Client: The target is the Gp37 protein from Enterobacterales: MAMSITIDILDGILNRLKEVHGRELAIEYFPEQPANYRLNHPVGAVLISYSRSSFATNEAIDSTWMNREMTIPLTLMFRQLHGKAGVIAYLDKLRLTLTGWIPPHCDVSLKPVSESFLAQNAGVWQYALDFTTKTNQIQADMGISPHLAYEDIP

The starting binder is: DVDARVDRIARRLLGGIGADDGQIEAIRAFLALQDAEEELADADDDDDDDELEAELERAERAFRRAVRKLARRMGSPMNRVELVVAVIVQQ

Every structure and binding effect here is predicted, not measured.

The first trial changes binder Leu14 to Val, Asn79 to Leu and Arg80 to Lys. What happens?

Consultant: On the target, Leu14 contacts Phe117, Gln120 and Trp125, and Asn79 touches Phe30. Arg80 hydrogen-bonds to target Leu74 and Thr75, lies against Leu118 and Ala128, and forms a salt bridge with Asp130. Predicted binding is far weaker, with no reliable placement of the binder. Lysine keeps the charge but may not reproduce arginine's hydrogen bonds.

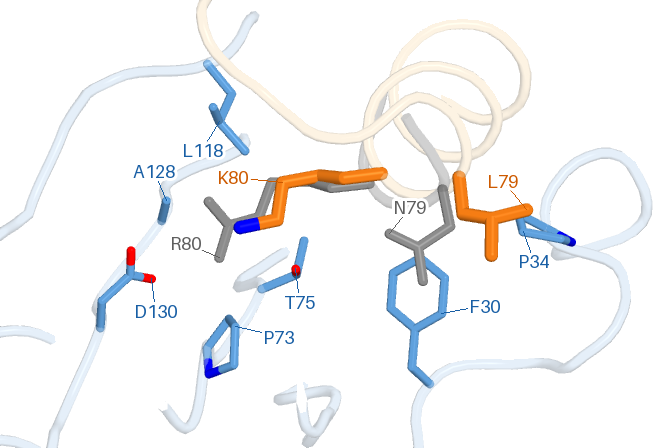
Arg80 to Lys and Asn79 to Leu near target Phe30 and Asp130, with old side chains gray, new ones orange and target residues blue. These views use one predicted model apiece and draw its polar contacts as dashes; some don't hold up in repeat predictions, and the text doesn't count them.

Client: What about Arg12 to Glu, Ser76 to Ile and Leu83 to Tyr?

Consultant: Arg12 and Ser76 only graze the target, while Leu83 nestles among its Phe30, Pro31, Tyr37, Leu47 and Met77. The modelled interaction gets much weaker. The new contacts are uncertain, but tyrosine may overfill that hydrophobic pocket.

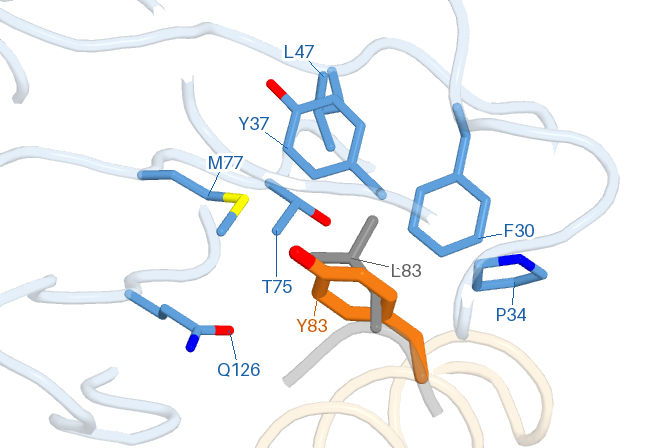
Leu83 to Tyr near target Phe30, Tyr37 and Met77.

Client: And Met74 to Leu with Ile88 to His?

Consultant: Met74 touches target Leu118, and Ile88 meets target Ala119 and Asn121. The pair is expected to hurt badly. No dependable arrangement emerges, so either replacement could be responsible.

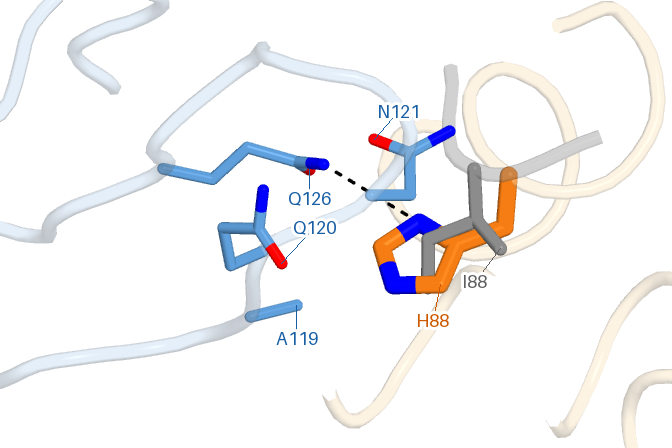
Ile88 to His beside target Ala119 and Asn121.

Client: How do Ser76 to Gln and Gln91 to Asn fare?

Consultant: Both sit in loops, Ser76 brushing target Leu118 and Gln91 skimming target Asn121 and Ala122. Predicted binding is stronger, and this becomes the working design. Gln76 hydrogen-bonds to target Ser116 and rests on Leu118, while Asn91 bonds to the backbone of target Leu39 and touches Val124. Both amides seem better placed to reach partners, though their contributions cannot be separated.

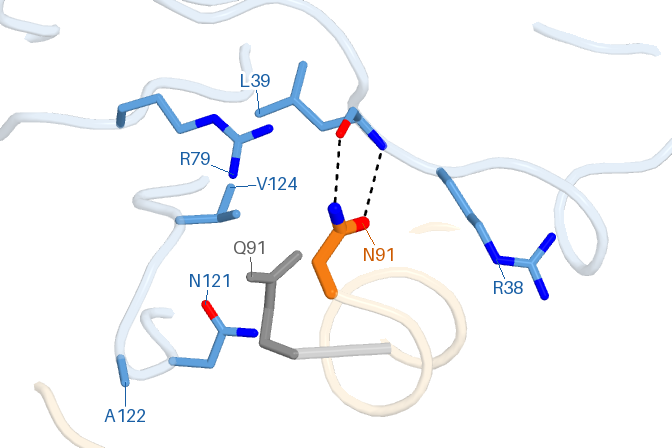
Gln91 to Asn near target Leu39 and Val124.

Client: What follows from Leu14 to Phe, Arg80 to Tyr and Leu83 to Arg?

Consultant: Leu14 shares a backbone hydrogen bond with target Gln120, Arg80 pairs with target Asp130, and Leu83 fills the pocket. These replacements are expected to reduce affinity sharply. The binder's position becomes uncertain, plausibly because a salt bridge disappears and a charge faces hydrophobic residues.

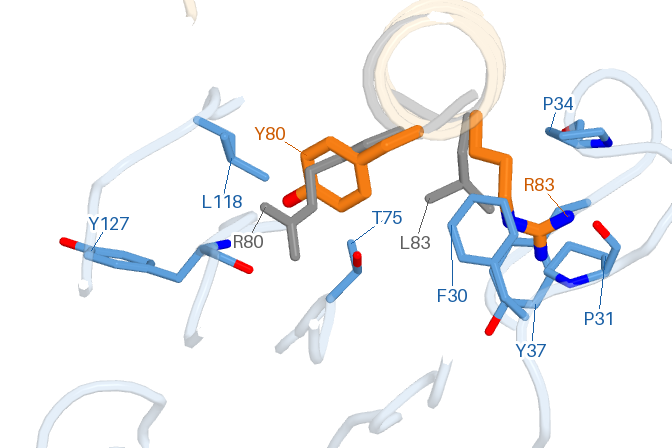
Leu83 to Arg and Arg80 to Tyr, overlaid on the earlier pose, near target Phe30, Tyr37 and Thr75.

Client: What about Arg12 to Gln, Leu14 to Tyr and Gln90 to Asn?

Consultant: Arg12 and Leu14 make backbone hydrogen bonds with target Ala122 and Gln120, respectively. Gln90 bonds to the target backbone at Ala35 and Tyr37 and touches Arg38. The modelled interaction gets stronger, so all three join the working design. Gln12 makes little contact, Tyr14 lies against target Phe117 and Trp125, and Asn90 adds a bond from its backbone to target Arg38. Aromatic packing or the shorter amide could explain the gain.

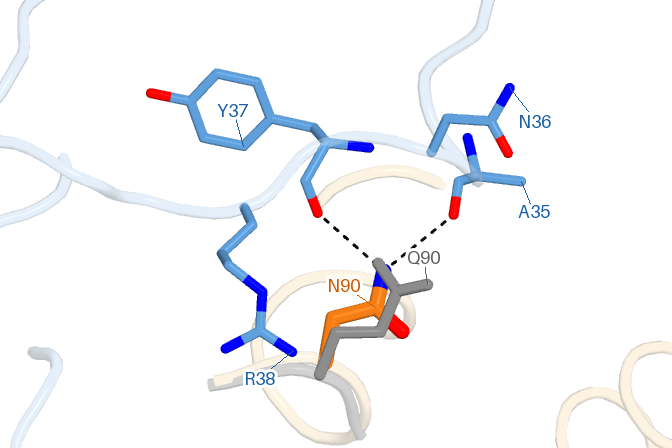
Gln90 to Asn beside target Ala35, Tyr37 and Arg38.

Client: And Gln12 to Asp with Asn90 to Tyr?

Consultant: Gln12 grazes target Gln120 through Ala122, while Asn90 bonds to target Ala35, Tyr37 and Arg38. This trial is expected to hurt. Asp12 touches target Ala122, and Tyr90 leans on target Arg38 without those hydrogen bonds. Binder Asn91 also loses its bond to target Leu39, suggesting that the ring disrupts a polar network.

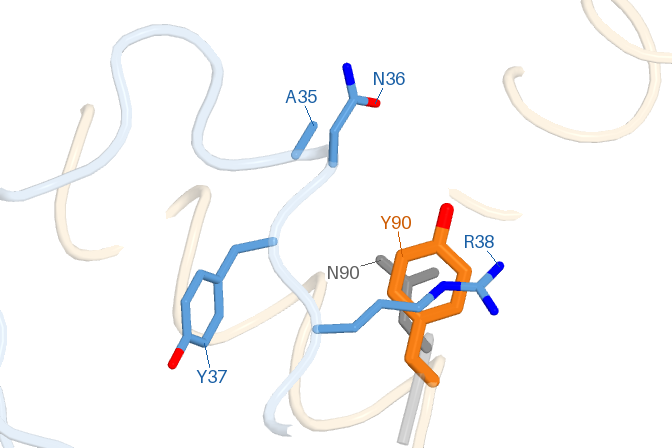
Asn90 to Tyr near target Tyr37 and Arg38.

Client: What do Ala62 to Val and Asn79 to Arg do?

Consultant: Ala62 has no lasting contact, and Asn79 touches target Phe30. Predicted binding is about the same, so neither is kept. Arg79 adds hydrogen bonds to the target backbone at Pro31 and Glu32, without evident benefit.

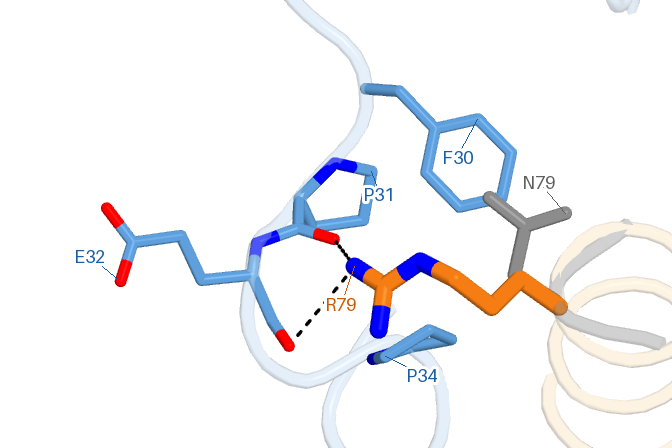
Asn79 to Arg near target Phe30, Pro31 and Glu32.

Client: How about Arg80 to Ser, Val87 to Ile and Ile88 to Leu?

Consultant: Arg80 holds the salt bridge, Val87 sits against target Tyr37, Met77, Val124 and Gln126, and Ile88 touches target Asn121. A large loss of affinity is predicted, with no trustworthy geometry. Serine, short and uncharged, probably cannot stand in for arginine, although the other replacements may contribute.

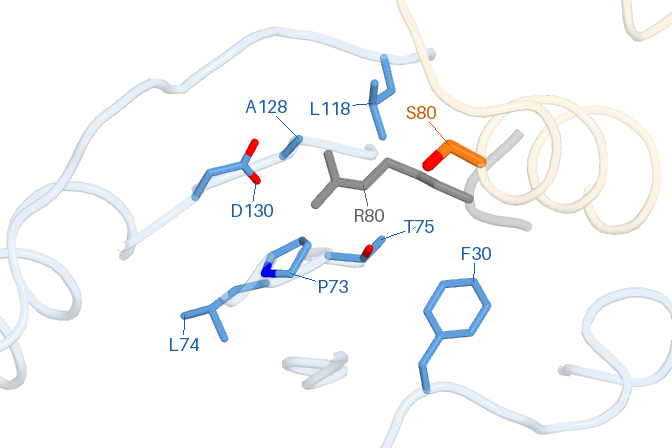
Arg80 to Ser near target Thr75 and Asp130.

Client: And Arg80 to Lys, Ala86 to Met and Val87 to Ile?

Consultant: Arg80 and Val87 have those same partners, and Ala86 touches target Ala35. The modelled interaction gets far weaker, leaving the placement unclear. Lost hydrogen bonds or crowding by larger side chains are both plausible causes.

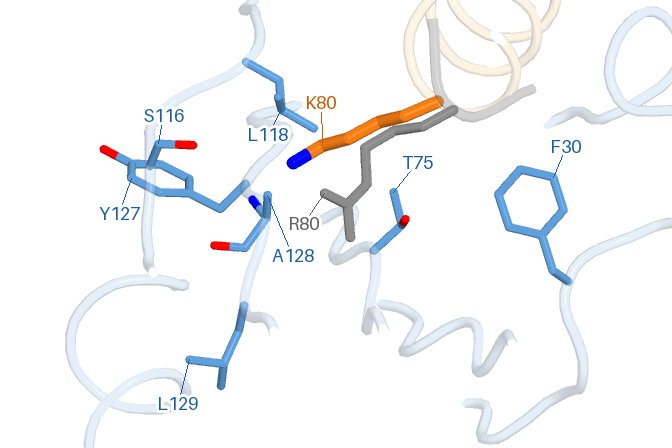
Arg80 to Lys, overlaid on the earlier pose, near target Thr75, Leu118 and Ala128.

Client: What happens with Asn79 to Ile and Leu83 to Glu?

Consultant: Both original residues touch target Phe30, Leu83 from within the pocket. Predicted binding is much weaker. The contacts cannot be read reliably, but burying a carboxylate among hydrophobic side chains is usually costly.

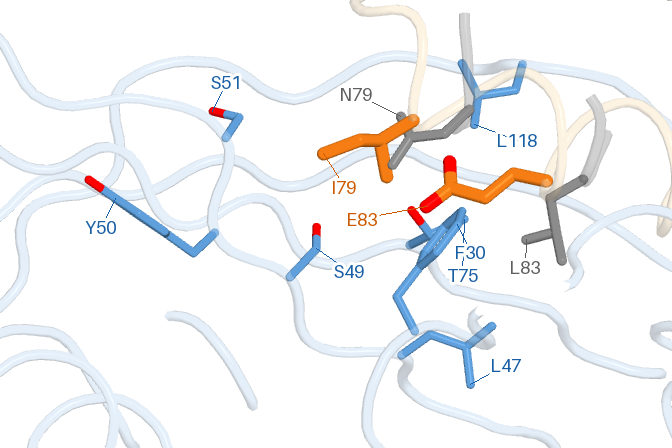
Leu83 to Glu and Asn79 to Ile, overlaid on the earlier pose, near target Phe30 and Leu47.

Client: What about binder Phe30 to Leu, Glu57 to Arg and Glu82 to Gln?

Consultant: Binder Phe30 touches target Ala35, Glu82 touches target Pro34 and Ala35, and Glu57 has no regular partner. Expected affinity is essentially unchanged, and the working design stays. Leu30 and Gln82 largely let go of target Ala35, but binder Phe63 now reaches it, perhaps compensating.

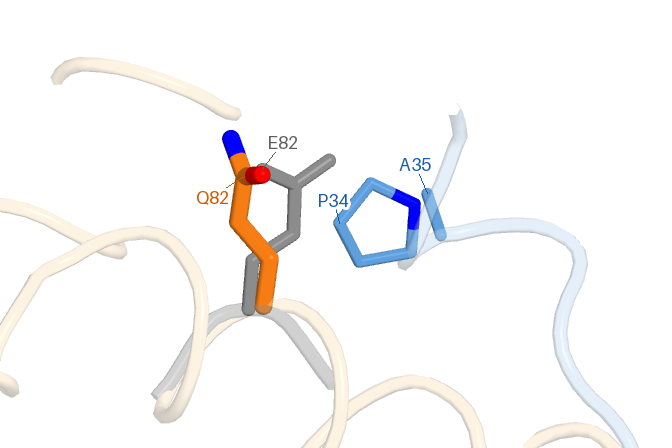
Glu82 to Gln beside target Pro34 and Ala35.

Client: And Leu13 to Asn with binder Phe30 to Val?

Consultant: They rest on target Asn121 and Ala35, respectively. The pair is expected to reduce affinity. Asn13 gains a bond to the backbone of target Ala122, but Val30 loses contact, and binder Tyr14 parts from target Phe117 and Gln120. Those losses may outweigh the gain.

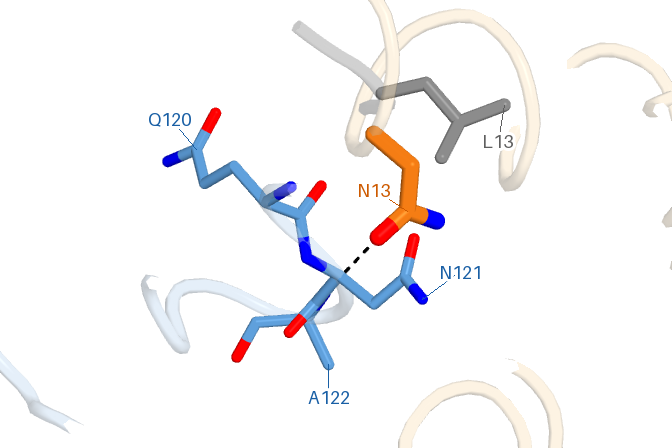
Leu13 to Asn near target Asn121 and Ala122.

Client: How do Leu13 to Lys, Glu82 to Arg and Val87 to Met fare?

Consultant: On the target, Leu13 meets Asn121, Glu82 meets Pro34 and Ala35, and Val87 sits by Tyr37 and Met77. Predicted binding is far weaker. Met87 additionally reaches target Leu39, while Arg82 loses target Ala35 and Tyr14 again loses contacts. Methionine's length might shift the binder, but the contacts hardly explain so large a drop.

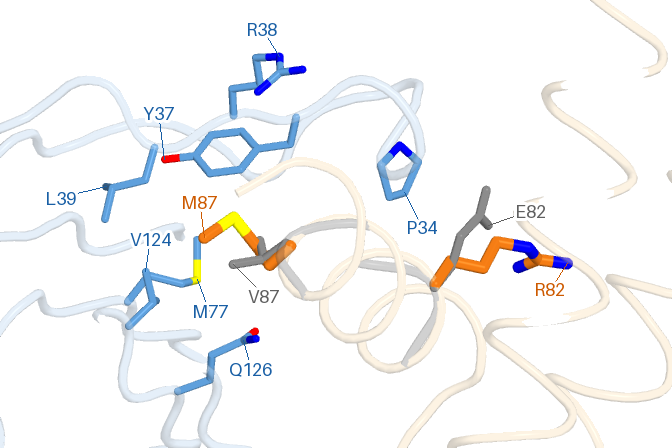
Val87 to Met and Glu82 to Arg near target Pro34, Tyr37 and Leu39.

Client: What about Tyr14 to Arg with Asn90 to Gln?

Consultant: Tyr14 contacts target Phe117, Gln120 and Trp125, and Asn90 bonds to target Ala35, Tyr37 and Arg38. The modelled interaction gets weaker. Arg14 disengages, though binder Ile17 picks up target Phe117, and Gln90 lacks the bond to target Ala35. Either loss could matter.

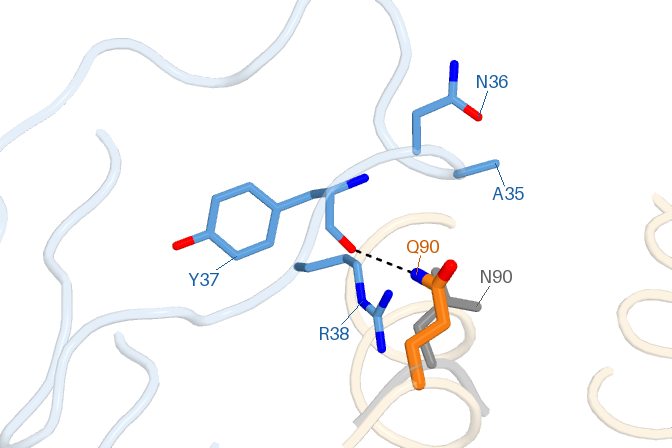
Asn90 to Gln near target Ala35, Tyr37 and Arg38.

Client: And Arg80 to Phe with Asn91 to Asp?

Consultant: Arg80 bonds to target Leu74, Thr75 and Asp130, while Asn91 contacts target Arg38, Leu39 and Val124. This is expected to hurt greatly. Asp91 keeps most contacts, but Phe80 turns to target Phe30, Ser49 and Pro73. Losing arginine's polar network is the likelier cause.

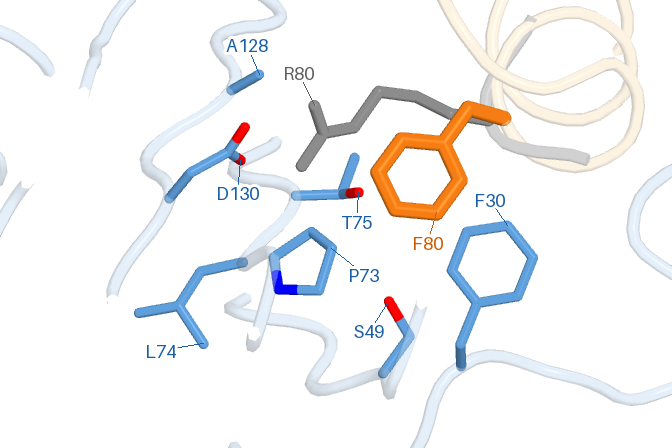
Arg80 to Phe near target Phe30, Pro73 and Asp130.

Client: What do Val2 to Ile, Tyr14 to Arg and Asp46 to Ser do?

Consultant: Only Tyr14 consistently touches the target, at Phe117, Gln120 and Trp125. Predicted binding holds roughly level, and nothing is kept. Arg14 disengages again, while binder Ile17 covers target Phe117 and binder Gln12 bonds to target Asn121. Tyrosine thus seems dispensable, which points to Asn90 to Gln as the cause of the earlier decline.

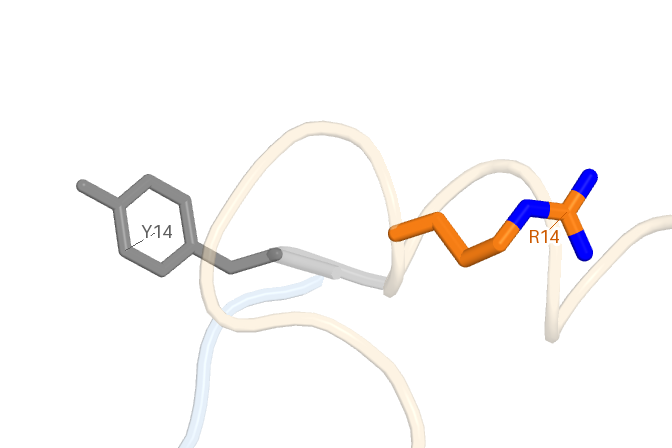
Tyr14 to Arg, with the old binder overlaid on the new pose and no target residue close enough to draw.

Client: Which design is best overall?

Consultant: The working design carrying Arg12 to Gln, Leu14 to Tyr, Ser76 to Gln, Gln90 to Asn and Gln91 to Asn. Its interface is modelled with confidence, and predicted binding is far stronger than at the start: DVDARVDRIARQLYGGIGADDGQIEAIRAFLALQDAEEELADADDDDDDDELEAELERAERAFRRAVRKLARRMGQPMNRVELVVAVIVNN

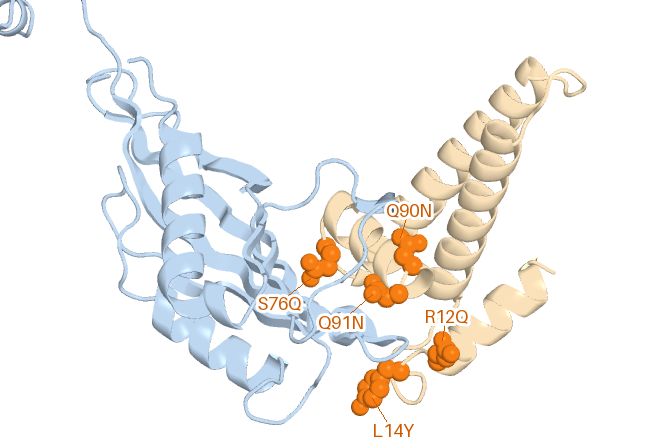
The final complex, with the target pale blue, the binder pale orange and side chains that differ from the start as orange spheres.

Client: What does this target want from a binder?

Consultant: The predictions favor an interface carried by the binder's fourth helix. That means arginine at 80 for target Thr75 and Asp130, leucine at 83 for the hydrophobic pocket, and compact valine at 87 against target Tyr37 and Met77. Around that core, they favor hydrogen-bonding amides: glutamine at 76 and asparagine at 90 and 91. Binder positions 14, 79 and 82 tolerate some variation.

They disfavor replacing Arg80, even with lysine, putting a charge or ring at 83, and enlarging 87 or 90. Because every trial combines replacements, these preferences for single positions remain inferences.